# Side-chain changes in a nanobody against a legume ADP-ribosyl cyclase

A protein surface that mixes aliphatic and aromatic side chains with polar and charged ones poses a chemical problem: a binder must cover the nonpolar parts without leaving buried polar groups short of partners. The site examined here was such a surface, formed by helices, strands and loops of an ADP-ribosyl cyclase/cyclic ADP-ribose hydrolase from Fabaceae. All structures were computed, and every statement about binding was inferred from them without measurement.

Target sequence: MAFDDYGHEYSSSCSSSSRRHKYDVFLSFRGEDTRKSFTDHLYAALHGSGLITFRDEEDLDRGQDIKPSLLQAIVESFSAIVVVSKNYATLTWCLDELLKILHSKKVLGLHVFPIFYGVDPSDVRHQTESFAKAFEEHEQKFAHGKVQRWRDALREVANLAGWSSENW

Starting nanobody sequence: QVQLQESGGGLVQAGGSLRLSCAASGSDISNYLVGWYRQAPGKQREFVAISIQGLILYAGSVKGRFTISRDNAKNTVYLQMNSLEPEDTAVYYCNVDTLDGDYWGQGTQVTVSA

The predicted pose of the binder on its target:
């Protein structure tokens, strides 16, 4: 359970950090799968609804490990919207970002909301279709334990409830 | 390719209601972002409402009065507009943003008289 800074309850010193909510929403997406118009529409709507939203506009540097600044933004967010698209699983930094988001859900109470952009949630859950192809490559390149964590993360996000206005 | 046909606009007295429809053809829009935008004379086009799986957002000026909805079997998006005010007078546009394009309807005029 996480609170924003309007009525923040302070945890004991057992935690290495007090949860801060610089952002209401962290927007996780693969830019190459989504048109800029899509992310612009979504961002404008979130902003027009009064939600302070993080969106990394320089995600064109894909193919590299997840940037430390993105990891910090996740920690500073009340919630994350995860846009799962056709080629989401082909880039390992997308999958590593998802691992961080789901870890933050568990340990910081980050609220996580999936959007399935042009894909069926069942294909994400079962890693079929385009997801099967991506994981065939990952099984050849990466340790089984790491690949299994990525598969489990996709199954978890595919089973999450959709958007809820309970915390807004 | 997606083609959008809007309907349901017209003249209504303040406090009244209208329901706009946007029928899509060419592709199934169920998993894509759909929305309503409006443009009043002399102003820029502005966000009204969007919908995508599990997420619905409204502009602050219409929240509580307008409701976006879908009928996926008919491949159609709706905007129910209640408690209309003269400030809601605008051309209303349906938008569908898919993997292959950002599609807009031709617009339907809504005029709210005092």
């Amino acid at each position: 359970m996480a609170f924003d800074d309007y009525g923040h309850e302070y945890s004991s010193s057992c935690s290495s950090s007090s949860r801060r909510h610089k952002y209401d929403v962290f927007l996780s997406f693969r830019g190459e799968d989504t048109r800029k118009s899509f992310t612009d529409h979504l961002y404008a709507a979130l902003h027009g609804s009064g939600l302070i939203t993080f969106r990394d506009e320089e995600d064109l540097d894909r193919g590299q490990d997840i940037k430390p600044s993105l990891l910090q933004a996740i920690v500073e967010s009340f919630s994350a919207i995860v846009v799962v698209s056709k080629n989401y699983a082909t880039l390992t930094w997308c999958l590593d970002e998802l691992l961080k988001i789901l870890h933050s859900k568990k340990v910081l109470g980050l609220h996580v909301f999936p959007i399935f952009y042009g894909v069926d949630p069942s294909d994400v859950r079962h890693q079929t279709e385009s997801f099967a192809k991506a994981f065939e490559e990952h099984e050849q390149k990466f340790a089984h334990g790491k690949v299994q964590r990525w598969r489990d993360a996709l199954r978890e996000v595919a089973n999450l409830a959709g958007w809820s206005s309970e915390n807004w | 390719q997606v083609q959008l046909q809007e309907s349901g606009g017209g003249l209504v007295q303040a406090g009244g209601s209208l329901r706009l429809s946007c029928a899509a053809s060419g592709s199934d829009i169920s998993n894509y972002l759909v929305g309503w935008y409006r443009q009043a004379p002399g102003k820029q086009r502005e966000f009204v409402a969007i919908s995508i799986q599990g997420l619905i957002l409204y502009a602050g000026s219409v929240k509580g009065r307008f409701t976006i909805s879908r009928d996926n079997a008919k491949n159609t998006v709706y905007l129910q507009m209640n408690s209309l005010e003269p400030e809601d007078t605008a051309v209303y546009y349906c938008n569908v943003d898919t993997l292959d394009g950002d599609y807009w309807g031709q617009g339907t005029q809504v005029t709210v008289s005092a």

Residues were numbered sequentially along each chain, without an antibody numbering scheme. In the starting model, the binder's CDR2 loop lay across the target's 37–49 helical region and the strand around Ile115, while CDR3 met target Ser37, Phe38, His41 and Tyr117. In each round, a script changed the incumbent, the best design up to that point, and the variant was compared with it.

## Round 1: Thr98Lys

The Thr98Lys variant was predicted to be an equivalent binder. Binder Thr98, in CDR3, only grazed target Arg35 and Tyr117, and lysine did the same. The position appeared too peripheral for added length or positive charge to matter. The starting design remained the incumbent.

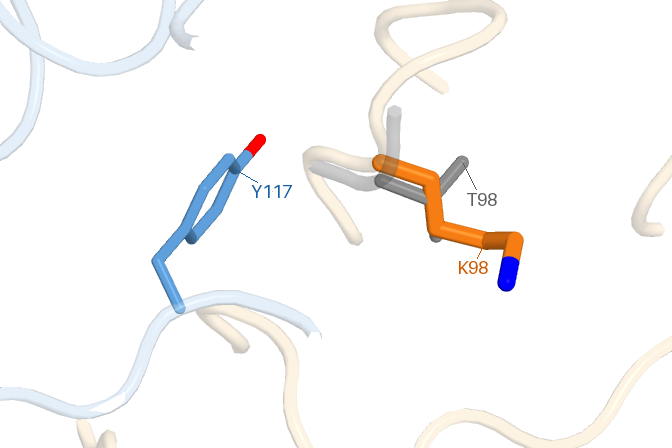
Thr98Lys near target Tyr117, with the old side chain in gray, the new one in orange and target residues in blue. Only one of the repeated predictions is pictured each time, with dashes for its possible hydrogen bonds; the text goes by what most predictions agree on, which may be fewer bonds.

## Round 2: Leu55Gly

With Leu55Gly in place, predicted binding was far weaker than for the incumbent. Binder Leu55, in CDR2, had rested against target Ile115 and Trp163, and the variant could not be placed reliably on the target. Glycine removes the side chain and loosens the backbone, so the loss of a hydrophobic anchor was a likely cause. The change was discarded.

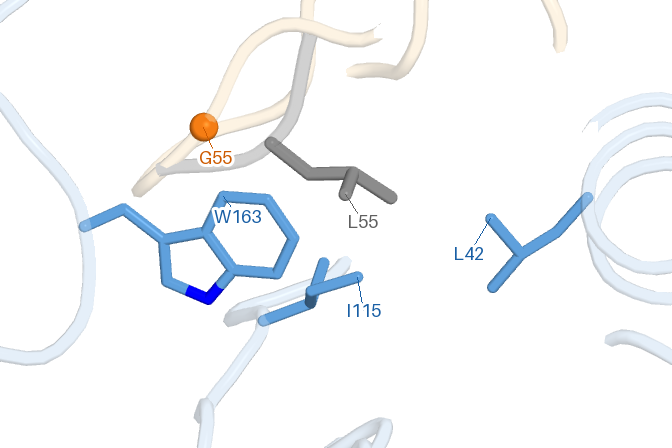
Leu55Gly with target Leu42, Ile115 and Trp163.

## Round 3: Leu57Arg

Against the target, Leu57Arg made for a much worse binder in the prediction. Binder Leu57, also in CDR2, had covered target Ala45, Leu46 and Trp163. With arginine, no dependable binding geometry emerged. These nonpolar neighbours probably offered little compensation for stripping water from a charged group, and leucine was kept.

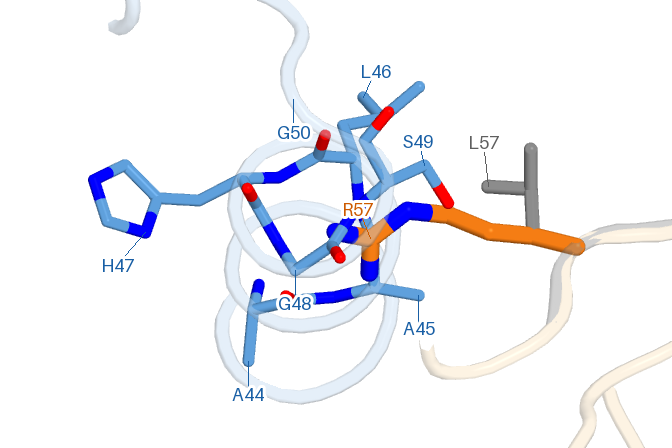
Leu57Arg, superposed on the earlier design's pose, beside target Ala45, Leu46 and Ser49.

## Round 4: Leu55Arg

Leu55Arg gave a far poorer predicted binder. The leucine's contacts with target Ile115 and Trp163 gave way to an uncertain placement of the whole nanobody. Since a long, charged side chain served no better than glycine, the position seemed to need nonpolar bulk in particular. The incumbent stood.

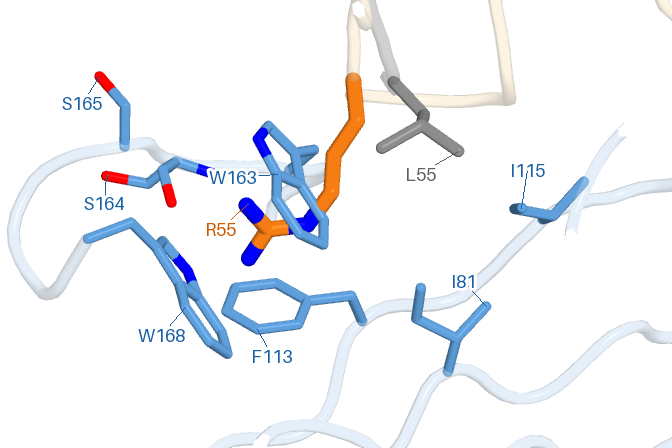
Leu55Arg, superposed on the earlier design's pose, among target Phe113, Ile115, Trp163 and Trp168.

## Round 5: Ile52Phe and Leu55Asp

For the variant carrying Ile52Phe and Leu55Asp, the computed verdict was severely impaired binding. In CDR2, binder Ile52 had contacted target Phe38 and Ile115, next to the patch covered by Leu55. The variant had no well-defined pose and was dropped. A carboxylate at 55 could plausibly account for this, given the earlier results there, but the effect of the larger ring at 52 could not be separated.

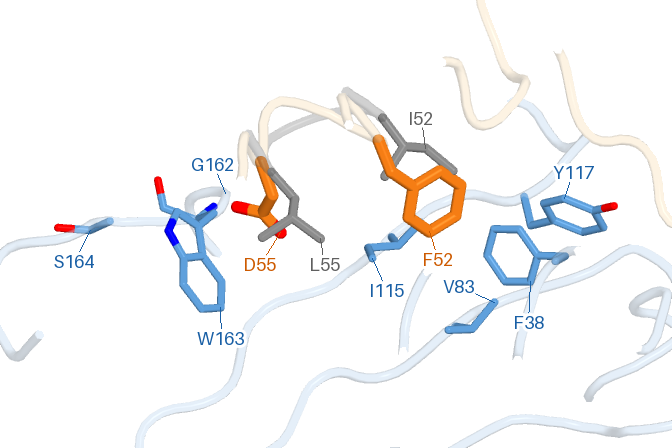
Ile52Phe and Leu55Asp, superposed on the earlier design's pose, near target Phe38, Ile115 and Trp163.

## Round 6: Asp97Asn and Asp102Ser

With Asp97Asn and Asp102Ser in place, modelled binding fell far below that of the incumbent. Binder Asp97 had lain against target Ser37, Phe38 and His41, hydrogen bonding to Ser37 and the Phe38 backbone, while binder Asp102 touched Ser37. Removing both CDR3 carboxylates left no trustworthy model of the complex. Either change could have been responsible, and neither was retained.

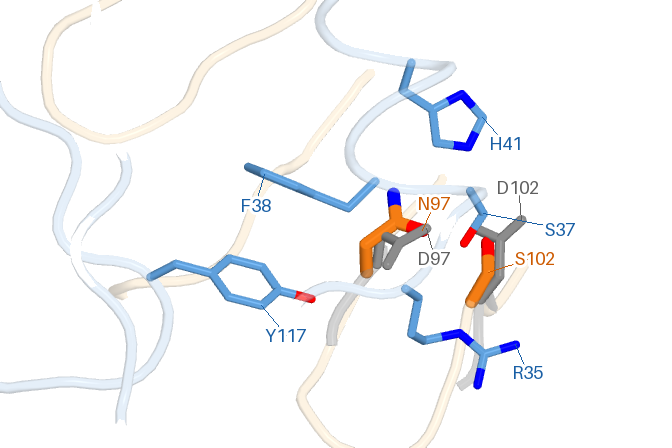
Asp97Asn and Asp102Ser, superposed on the earlier design's pose, near target Arg35, Ser37, Phe38 and His41.

## Round 7: Asp97Arg

Asp97Arg was predicted to make a much worse binder. The aspartate's hydrogen bonds to target Ser37 and Phe38 had no identifiable replacement, as the variant's position was unresolved. Arginine may have been too large for the space, or its positive charge unwelcome near target Arg35. The starting design again remained the incumbent.

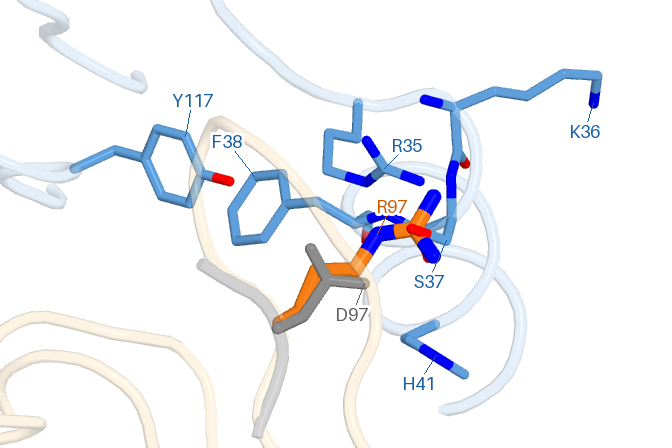
Arg97 of the Asp97Arg variant, superposed on the earlier design's pose, near target Arg35, Ser37, Phe38 and His41.

## Round 8: Leu33Thr and Asp97Met

Leu33Thr with Asp97Met yielded a better predicted binder. In CDR1, binder Leu33 had contacted target Phe38 and His41, whereas threonine scarcely reached Phe38. Met97 gave up the aspartate's hydrogen bonds but still lay against target Ser37, Phe38 and His41, where a flexible, uncharged side chain might be cheaper to bury.

The pose also shifted. Binder Ile52 took over from Ile50 on target Leu42, binder Gln53 reached target Ile115, and binder Gly60 formed a backbone hydrogen bond with target Gly48. Binder Tyr32 lost touch with target Tyr117. This round alone could not apportion credit, and both changes entered the new incumbent.

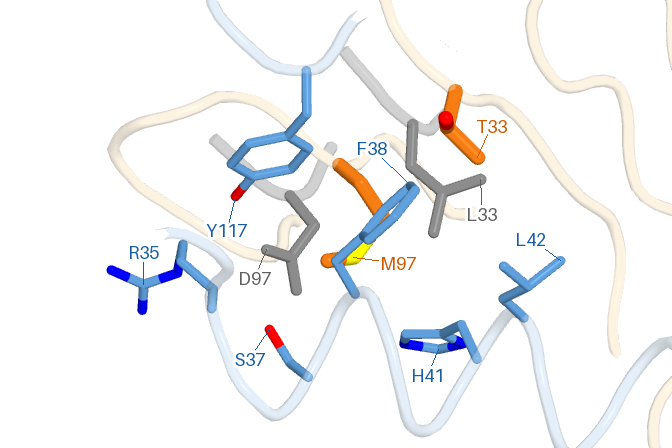
Leu33Thr and Asp97Met with target Ser37, Phe38, His41 and Leu42.

## Round 9: Thr33Leu

The Thr33Leu reversion was computed to be an improved binder. Leucine restored close contact with target Phe38, probably because it is longer and more hydrophobic than threonine. The gain came despite the loss of binder Ile52's contact with target Leu42 and of a hydrogen bond from binder Asp102 to target His41. This new incumbent differed from the start only by Asp97Met, which identified methionine as the helpful change of round 8.

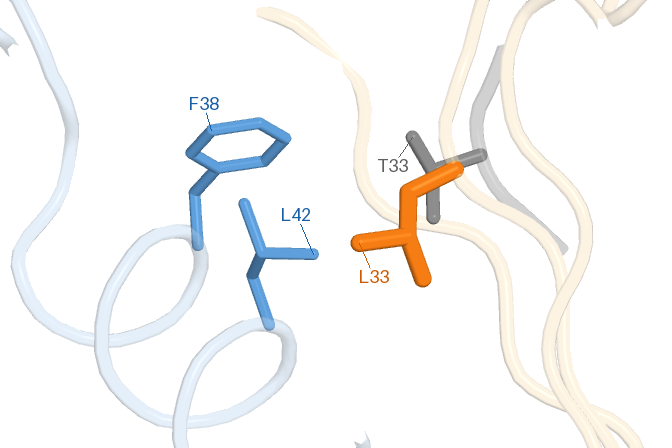
Thr33Leu with target Phe38 and Leu42.

## Round 10: Gly101Lys

With Gly101Lys in place, predicted binding was stronger than for the incumbent. Like the glycine before it, this CDR3 lysine only brushed target Arg35. Its neighbour, binder Asp102, however, gained a salt bridge with Arg35 and a hydrogen bond to target Ser37, while binder Met97 lost contact with target Phe38. The benefit therefore seemed indirect, perhaps because replacing a flexible glycine favored a loop shape that presented Asp102. Lys101 was carried forward alongside Met97.

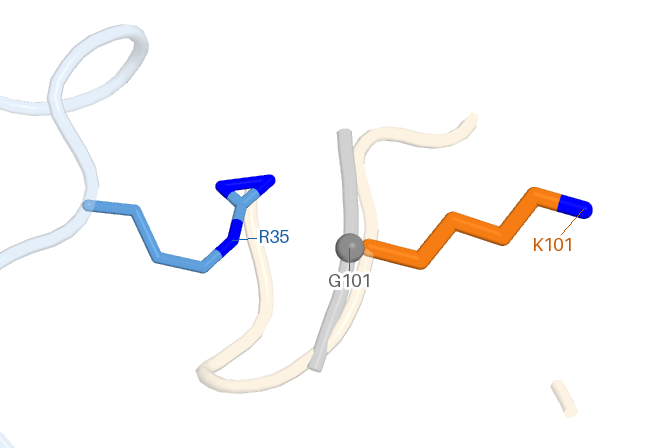
Gly101Lys beside target Arg35.

## Round 11: Leu99Pro and Lys101Gly

Against the target, Leu99Pro with Lys101Gly made for a far worse predicted binder. In CDR3, binder Leu99 had contacted target Tyr117 and Gly118, and proline kept only Tyr117. Gly101 had no consistent target contact. Binder Asp102 lost its bonds to target Arg35 and Ser37, and binder Leu57 lost a contact it had by then formed with target Trp168. The Asp102 losses mirrored round 10, although a contribution from proline could not be excluded. Both changes were discarded.

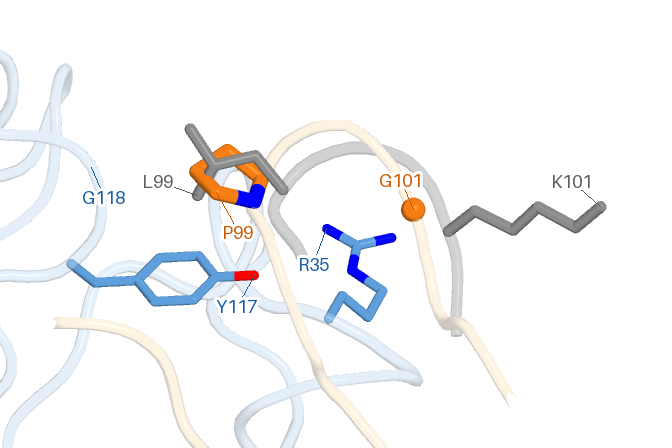
Leu99Pro and Lys101Gly with target Arg35, Tyr117 and Gly118.

## Round 12: Leu57Ser

Leu57Ser gave a much weaker binder in the model. Serine hydrogen bonded to target Ser49 but surrendered the leucine's contacts with target Ala45, Leu46 and Trp168. New contacts from binder Leu33 to target Leu42 and from binder Leu55 to target Ile81 did not compensate. Together with the arginine result, this suggested that position 57 needed to cover nonpolar surface. Leucine stayed.

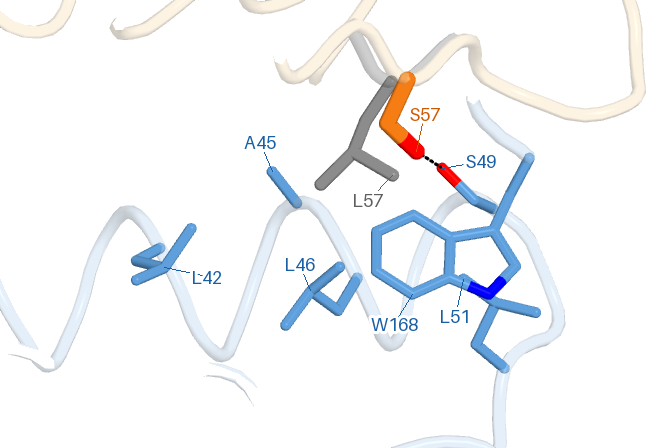
Leu57Ser with target Ala45, Leu46, Ser49 and Trp168.

## Round 13: Asp102Ser

Asp102Ser, now tested alone, was predicted to impair binding severely. The aspartate had formed a salt bridge with target Arg35 and a hydrogen bond to target Ser37, and the serine variant could not be positioned with any certainty. Serine is shorter and uncharged, so the carboxylate was probably important. The same change may have contributed in round 6, although that design lacked the salt bridge. Asp102 was retained.

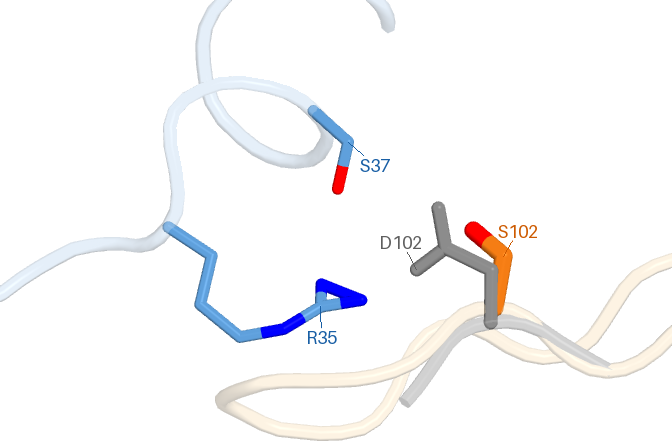
Asp102Ser, superposed on the earlier design's pose, near target Arg35 and Ser37.

## Round 14: Ile50Tyr

With Ile50Tyr in place, computed binding was weaker than for the incumbent. Binder Ile50, in CDR2, sat against target Ala45, and tyrosine kept that contact while also reaching target His41. The contacts did not explain the decline, though a large ring may have fitted poorly against the helix. The change was not kept.

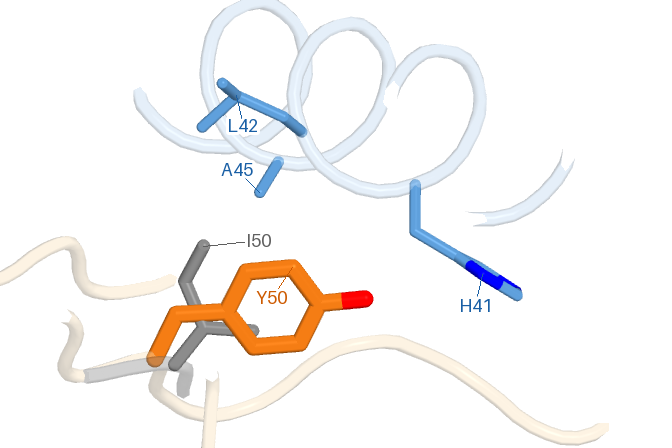
Ile50Tyr with target His41, Leu42 and Ala45.

## Round 15: Leu55Asn

Leu55Asn made for a far worse predicted binder. In this incumbent, binder Leu55 lay against target Phe113 and Trp168. Asparagine instead contacted target Gly162 and Trp163 and hydrogen bonded to the Trp163 backbone. Binder Ile56 and Leu57 also engaged Trp163, and binder Met97 regained target Phe38, while binder Gln53 lost target Ile115. Asparagine is close to leucine in size, so the result again pointed to a need for hydrophobicity that new hydrogen bonds could not satisfy. The incumbent stood.

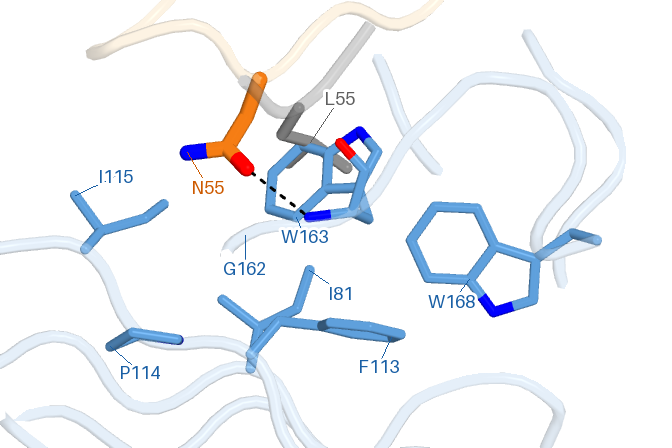
Leu55Asn with target Phe113, Gly162, Trp163 and Trp168.

## Round 16: Met97Asp and Leu99Pro

Met97Asp with Leu99Pro produced essentially no change in predicted binding. Asp97 kept methionine's contacts with target Ser37 and His41, added Phe38 and hydrogen bonded to Ser37. Pro99 touched target Tyr117 but no longer Gly118. Target His41 gained a contact with binder Leu33 and hydrogen bonds with binder Tyr37 and Asn95. Meanwhile, binder Ile52 lost target Phe38, and binder Asp102 lost its bonds to target Arg35 and Ser37.

One polar network appeared to have replaced another, and proline at 99 was evidently tolerable in this setting. With no net gain, the incumbent was kept.

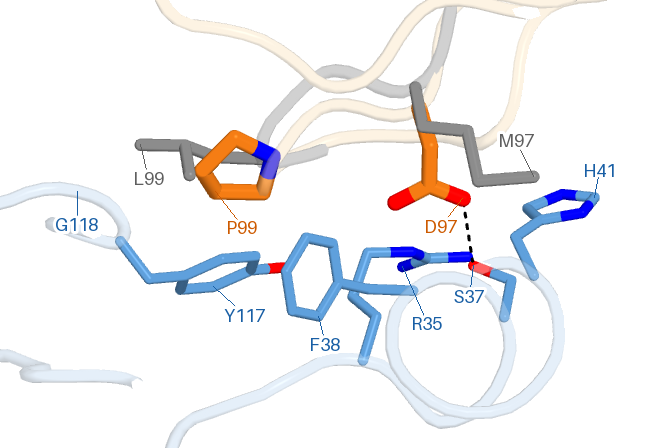
Met97Asp and Leu99Pro with target Ser37, Phe38, His41 and Tyr117.

## Round 17: Tyr58Arg

The Tyr58Arg variant was predicted to be an equivalent binder. This CDR2 residue hydrogen bonded to target Ser49 through its backbone both before and after the change, which probably explained why the side chain mattered so little. Tyr58 remained in the incumbent.

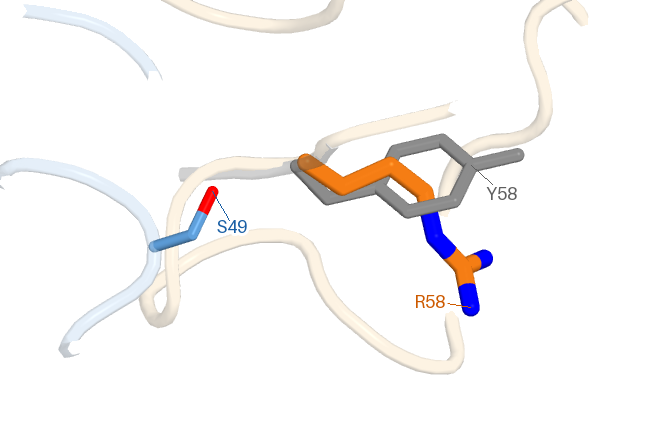
Tyr58Arg beside target Ser49.

## The resulting design

The best design overall was that of round 10, which differed from the start by Asp97Met and Gly101Lys. It was predicted to bind far better than the starting nanobody, and its interface was modelled with confidence.

Final nanobody sequence: QVQLQESGGGLVQAGGSLRLSCAASGSDISNYLVGWYRQAPGKQREFVAISIQGLILYAGSVKGRFTISRDNAKNTVYLQMNSLEPEDTAVYYCNVMTLDKDYWGQGTQVTVSA

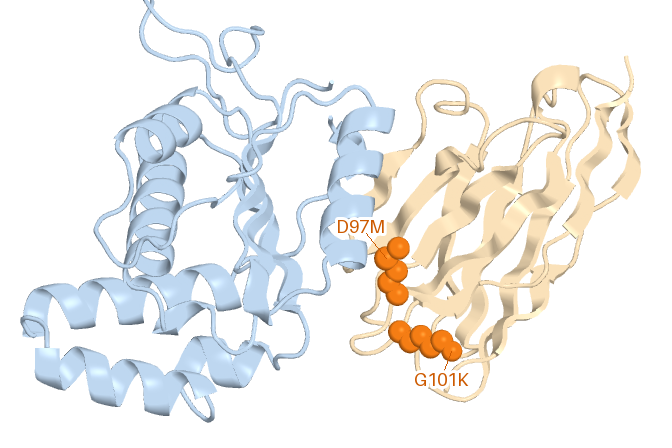
The whole final complex, with the target in pale blue, the binder in pale orange and side chains that differ from the start as orange spheres.

## What the predictions favored at this site

The predictions favored a hydrophobic CDR2, with binder Leu55 against target Phe113 and Trp168 and binder Leu57 against target Ala45, Leu46 and Trp168. Every glycine, polar or charged replacement tried at these positions was strongly disfavored, even when it formed a hydrogen bond. Nearby, leucine was preferred to threonine at binder position 33, facing target Phe38, and isoleucine to tyrosine at 50, facing target Ala45. Binder Ile52 covered target Phe38 and Ile115 but was never changed alone.

In CDR3, the models favored methionine at 97 against target Ser37 and His41, although aspartate was comparable when accompanied by Pro99. They also favored a carboxylate at 102 to meet target Arg35 and Ser37, apparently supported by lysine in place of glycine at 101. Arginine at 97 and serine at 102 were the changes to avoid in this loop. Binder positions 58 and 98, which met the target only through backbone or glancing contacts, accepted a positive charge with little predicted effect.